# Fitting a nanobody to a DUF4783 domain

A site built mostly of beta strands poses a mixed chemical problem: a binder must cover aromatic and aliphatic side chains while leaving the polar and charged groups beside them with partners or access to water. Here that site belongs to a DUF4783 domain-containing protein from Bacteroidota.

Target sequence: MKTRLIISTIIISFSISLHAQDSDQVMSQIKAAIKSMNASALASHFSDRIDLETPGIDGSYSKNQAEVIINDFFKKEPLKSFTINHQGSSNDGSKYMIGTYINKSDKEYRVYILIKISGDNFKINQLQFEED

Starting nanobody: QVQLVESGGGLVRTGGSLRLSCAASGSISKFYVTKWYRQAPGLQREWIATIISKGITMYASSVEGRFTGSRENEETVYLYLNNLEPEDTAVYYCEVIFLKTGERYWGQGTQVTVSS

All structures and binding effects here are model predictions, and experiments might show otherwise. Numbering is sequential along each chain, with no antibody scheme, and residues belong to the binder unless labelled as the target's.

At the start, CDR2 covers target Y96, Y112, L114 and their neighbours. F31 in CDR1 and L99 in CDR3 meet target I98, while framework W47 rests against target S90 and N91.

## 1. S53T, I56W, L99F

The design with S53T, I56W and L99F shows essentially no change in predicted affinity. Position 53 loses its hydrogen bond to target Q128, W56 gains one to target Q126, and the larger F99 extends to target N85 and R110. Gains and losses may cancel, and the starting design stays.

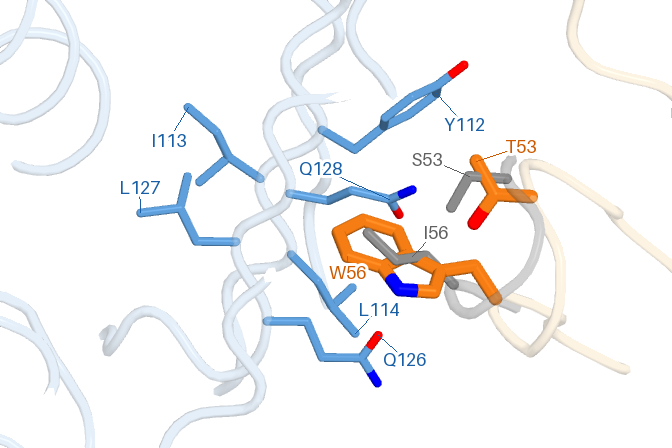
I56W and S53T near target Y112, Q126 and Q128, with old side chains gray, new ones orange and target residues blue. Throughout, dashed lines are the polar contacts of just the one model drawn; the text goes by what most predictions agree on, which may be fewer bonds.

## 2. K30R, G55K, I97Y

Relative to the start, K30R, G55K and I97Y are predicted to favor complex formation. All three positions previously only graze the target. Now R30 forms a salt bridge with target D132, despite lying near the positive target R110, K55 pairs with target E53 and D58, and Y97 lies against target H86. Charge pairing and a broader ring may both help, and the substitutions carry forward together.

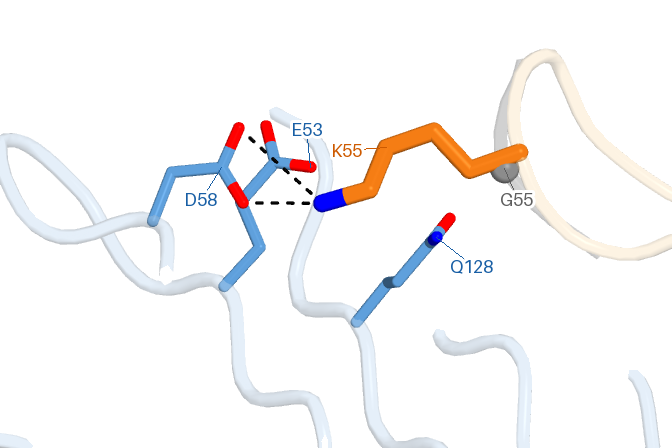
G55K with target E53, D58 and Q128.

## 3. Y32I, I52N, Y97I

With Y32I, I52N and Y97I, modelled binding deteriorates sharply versus the best design so far. Beforehand, Y32, I52 and Y97 lean on target R110, Y96 and H86, respectively. The new design cannot be placed reliably on the target, so no new contacts are available to explain the loss. It is dropped.

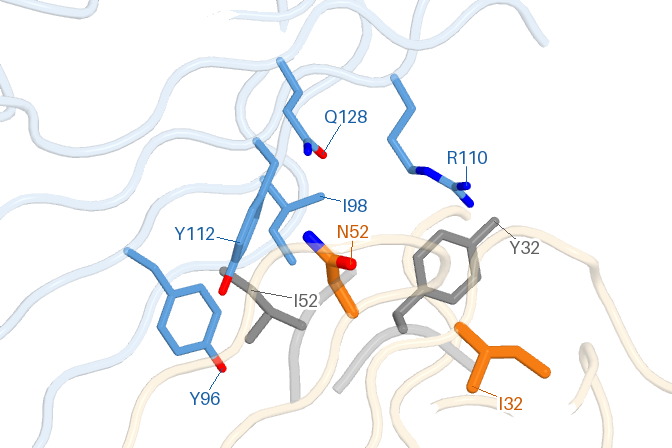
I52N and Y32I with target Y96, I98 and R110.

## 4. Y32L, T50V, I52V

The combination Y32L, T50V and I52V gives about the same computed affinity. Position 32 trades target R110 for target N85, H86 and I98. V50 lacks the hydroxyl that bonded to target S90 and touches target Y96 instead, while V52 adds target I98 and Y112. New nonpolar contact may offset what is lost, but none of these substitutions is kept.

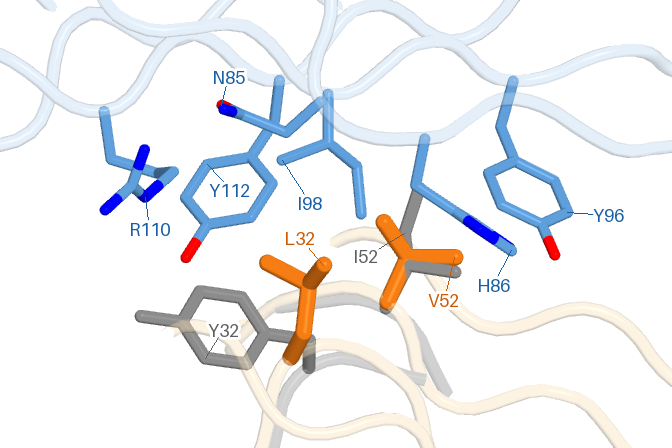
Y32L and I52V among target N85, H86, Y96, I98 and Y112.

## 5. Y32E

Against the best design so far, Y32E alone is expected to favor the complex. Where tyrosine simply rests on target R110, this CDR1 glutamate forms a salt bridge with it and a hydrogen bond to target Y112. The carboxylate probably suits a spot offering both a positive charge and a hydroxyl donor. E32 carries forward.

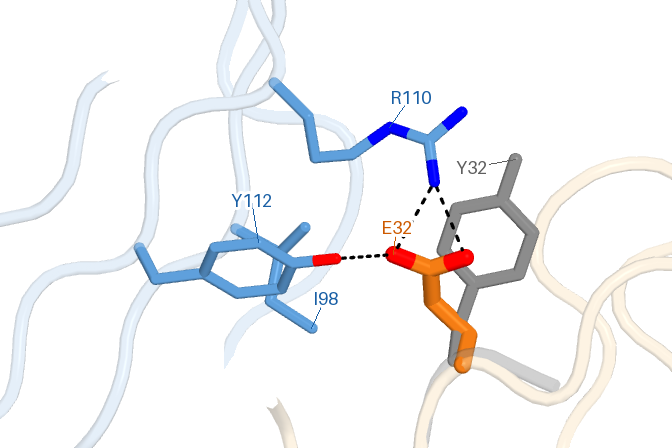
Y32E with target I98, R110 and Y112.

## 6. S53T, M58I

With S53T and M58I, predicted binding improves. T53 keeps the hydrogen bond to target Q128 and adds close contact with that residue, while I58 retains target S90 and L114 but leaves target S94. Threonine lacks this bond in design 1, so its value may depend on neighbours such as position 56. Both CDR2 substitutions are kept, their separate effects unknown.

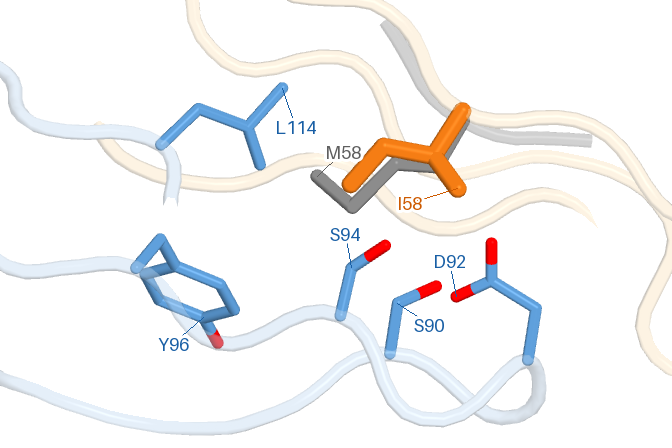
M58I beside target S90, S94 and L114.

## 7. K35N, T53I

The design carrying K35N and T53I shows a large loss in predicted affinity. The shorter N35 gives up lysine's hydrogen bond to the backbone of target S89. I53, with no hydroxyl, stays on target Y112 but loses target Q128, as does I56, and the salt bridge from R71 to target E130 disappears. The lost polar links plausibly outweigh new contacts by K55 and L99. Neither substitution is kept.

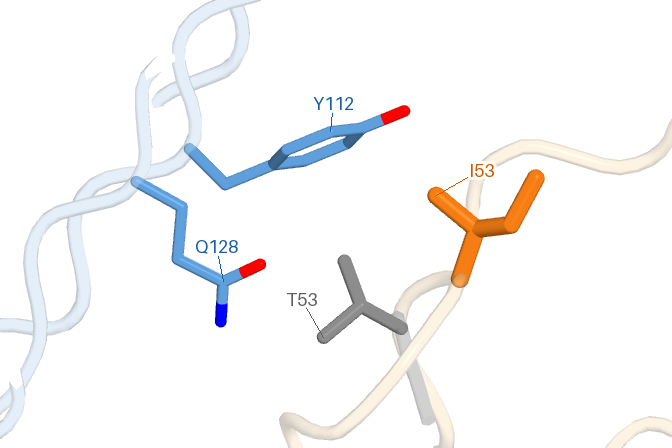
T53I with target Y112 and Q128.

## 8. K54R, T57I, R104N

Relative to the best design so far, K54R, T57I and R104N are modelled as favoring complex formation. Positions 54 and 57 in CDR2 have no lasting contact with the target before or after. N104 in CDR3 loses arginine's faint touch on target H86, and R71 loses its salt bridge to target E130. The contacts do not explain the gain, but all three carry forward.

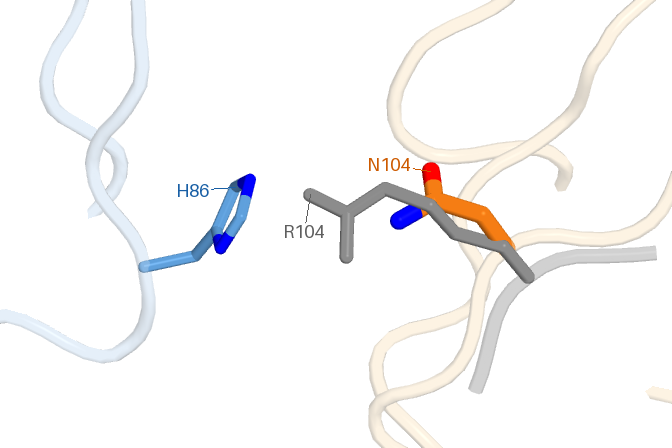
R104N with target H86.

## 9. E32M, T50S, K55F

With E32M, T50S and K55F, computed binding falls steeply. M32 abandons glutamate's links to target I98, R110 and Y112, and S50 does not keep the hydrogen bond to target S90. F55 settles against target Q128 in place of lysine's salt bridge to target D58. Removing complementary charges is a likely cause, though the effects cannot be separated. The design is set aside.

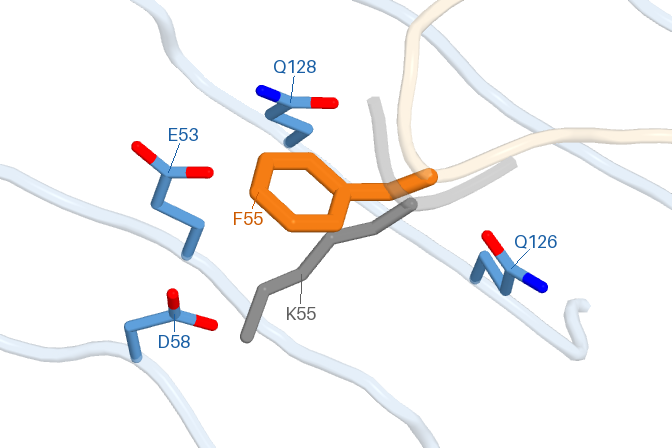
K55F with target E53, D58 and Q128.

## 10. K55H, I56W, Y97Q

Together, K55H, I56W and Y97Q bring a large drop in expected affinity. Histidine, shorter than lysine and mostly neutral, loses the salt bridge to target D58. W56 touches target I113 and L114 but leaves target Y112, Q126 and Q128, and T53 also detaches from target Q128. Q97 still meets target H86, adding a hydrogen bond. Disruption of CDR2 may account for the drop, and nothing is kept.

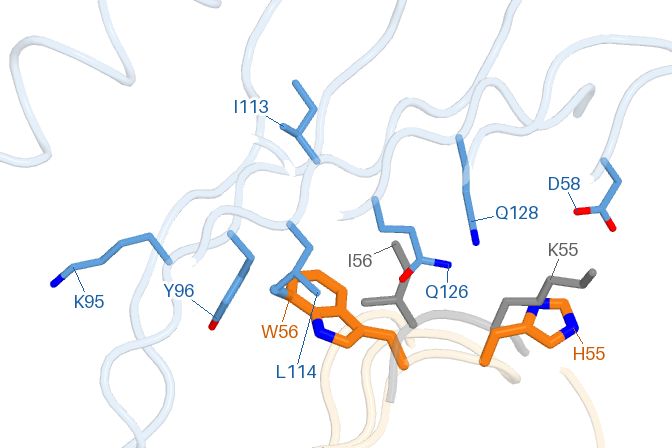
I56W and K55H among target D58, I113, L114 and Q128.

## 11. I28G, T101L

I28G and T101L are predicted to leave complex formation about where it is. Neither position, in CDR1 and CDR3 respectively, engages the target consistently with either residue, which probably explains the indifference. Design 8 remains the best design so far.

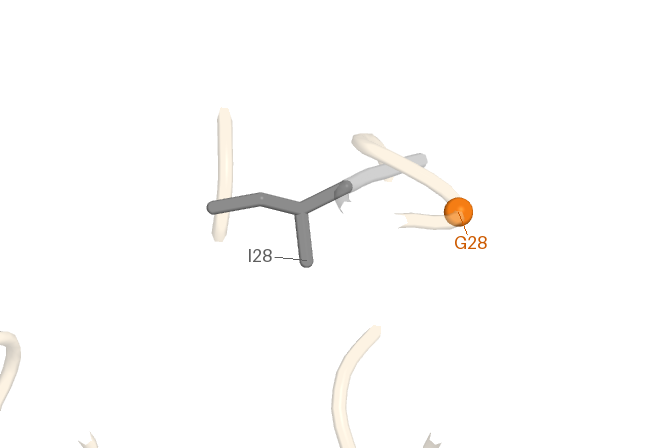
I28G, with no target residue close enough to draw.

## 12. I52T, I58S, Y97F

With I52T, I58S and Y97F, modelled binding deteriorates greatly. T52 still meets target Y96 and Y112, and F97 still meets target H86. S58 exchanges contact with target L114 for hydrogen bonds to target D92 and S94, while the backbone at 55 and 56 bonds to target Q126. Such bonds compete with water and may not repay the loss of hydrophobic cover, although the missing tyrosine hydroxyl could also matter. All three are discarded.

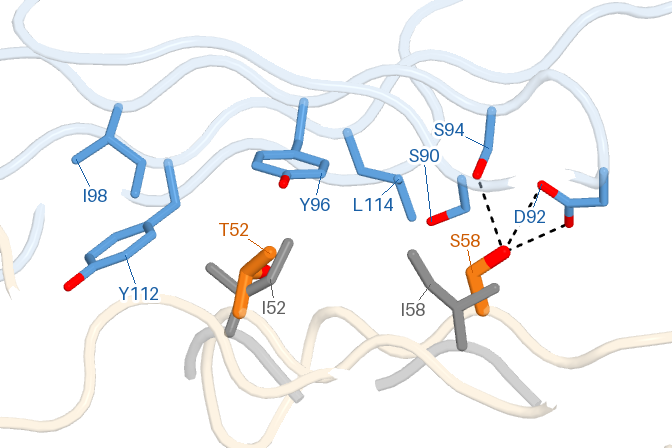
I58S and I52T with target D92, S94, Y96, Y112 and L114.

## 13. I28G, S29D, L99A

The design with I28G, S29D and L99A has roughly unchanged predicted affinity. Positions 28 and 29 still lack stable target contacts. Trimming L99 removes its contact with target N85, leaving a light brush with target R110, and R30 loses a salt bridge to target E130. These interactions appear dispensable here, but the substitutions are not adopted.

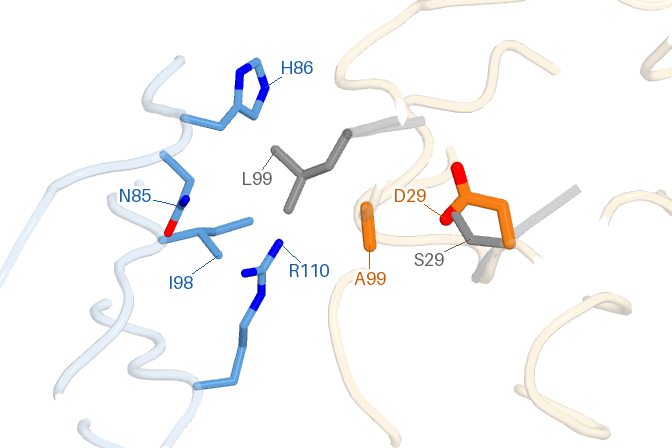
L99A and S29D with target N85, H86 and R110.

## 14. Y97E

Compared with the best design so far, Y97E is predicted to disfavor complex formation. The ring lying against target H86 gives way to a carboxylate that hydrogen bonds to target H86 and Y96. Those bonds probably fail to cover the lost ring contact and the cost of stripping water from a charge. Y97 stays.

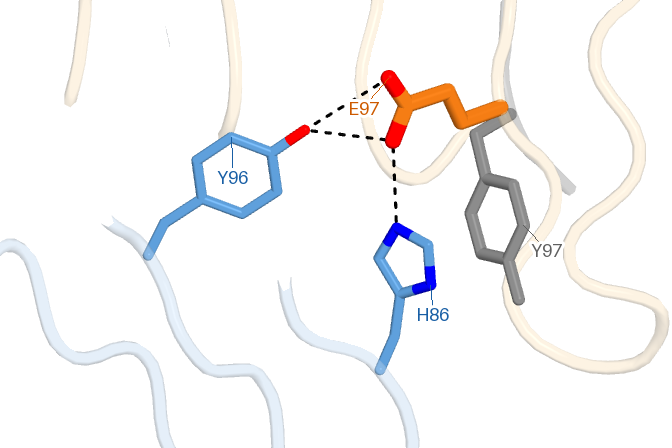
Y97E with target H86 and Y96.

## 15. I28G, F98M, T101L

With I28G, F98M and T101L, computed binding holds about steady. None of these positions makes persistent target contact before or after. E32 slips off target I98, suggesting that this contact is a minor part of its role. The substitutions are not carried forward.

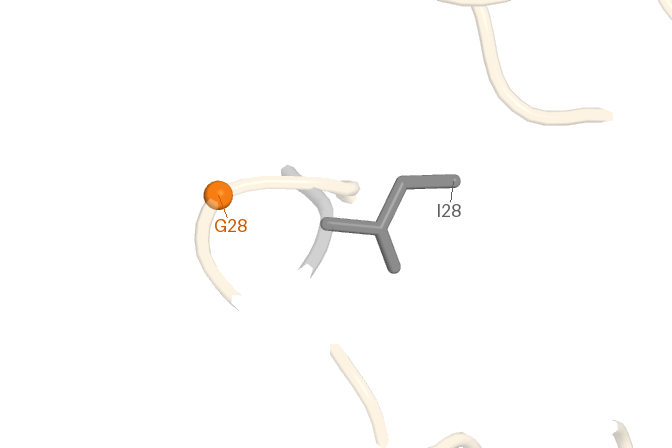
I28G, with no target residue within drawing range.

## 16. I56V

The single substitution I56V gives a loss in predicted affinity. Isoleucine spans target Y112, L114, Q126 and Q128, whereas valine, one carbon smaller, reaches only target L114 and Q128. T53 also loses its snug fit against target Q128. Valine seems too short to cover this patch, so I56 stays.

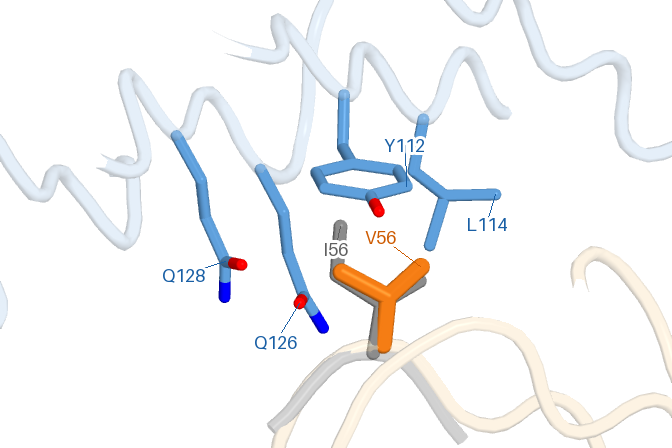
I56V with target Y112, L114, Q126 and Q128.

## What this target wants

The best design overall is design 8, which carries K30R, Y32E, S53T, K54R, G55K, T57I, M58I, I97Y and R104N. It is predicted to bind far better than the start, with a confidently modelled interface.

Final nanobody: QVQLVESGGGLVRTGGSLRLSCAASGSISRFEVTKWYRQAPGLQREWIATIITRKIIIYASSVEGRFTGSRENEETVYLYLNNLEPEDTAVYYCEVYFLKTGENYWGQGTQVTVSS

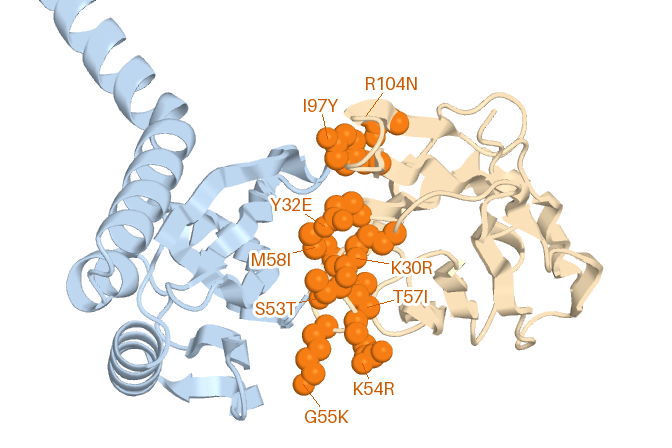
The final complex, with the target pale blue, the binder pale orange and side chains that differ from the start as orange spheres.

The predictions favor aliphatic side chains at 52, 56 and 58, covering target Y96, Y112 and L114. Isoleucine at 56 has direct support: valine weakens predicted binding, and neither design with tryptophan improves it. Polar residues at 52 or 58 appear only in combinations that fare much worse.

Around this patch, they favor glutamate at 32 for target R110 and Y112, and tyrosine over glutamate at 97 for target H86, each shown by a single substitution. Grouped substitutions suggest keeping lysine at 55 for target D58, lysine at 35 for the backbone of target S89, and a small hydroxyl side chain at 53 for target Q128. R30, V33, W47 and T50 also line the interface, though none is tested alone.

The changes tried at 28, 29, 98, 99 and 101 make little predicted difference. Above all, the predictions argue against removing the paired charges at 32 and 55, or trading well-fitted hydrophobic or aromatic contact for extra hydrogen bonds.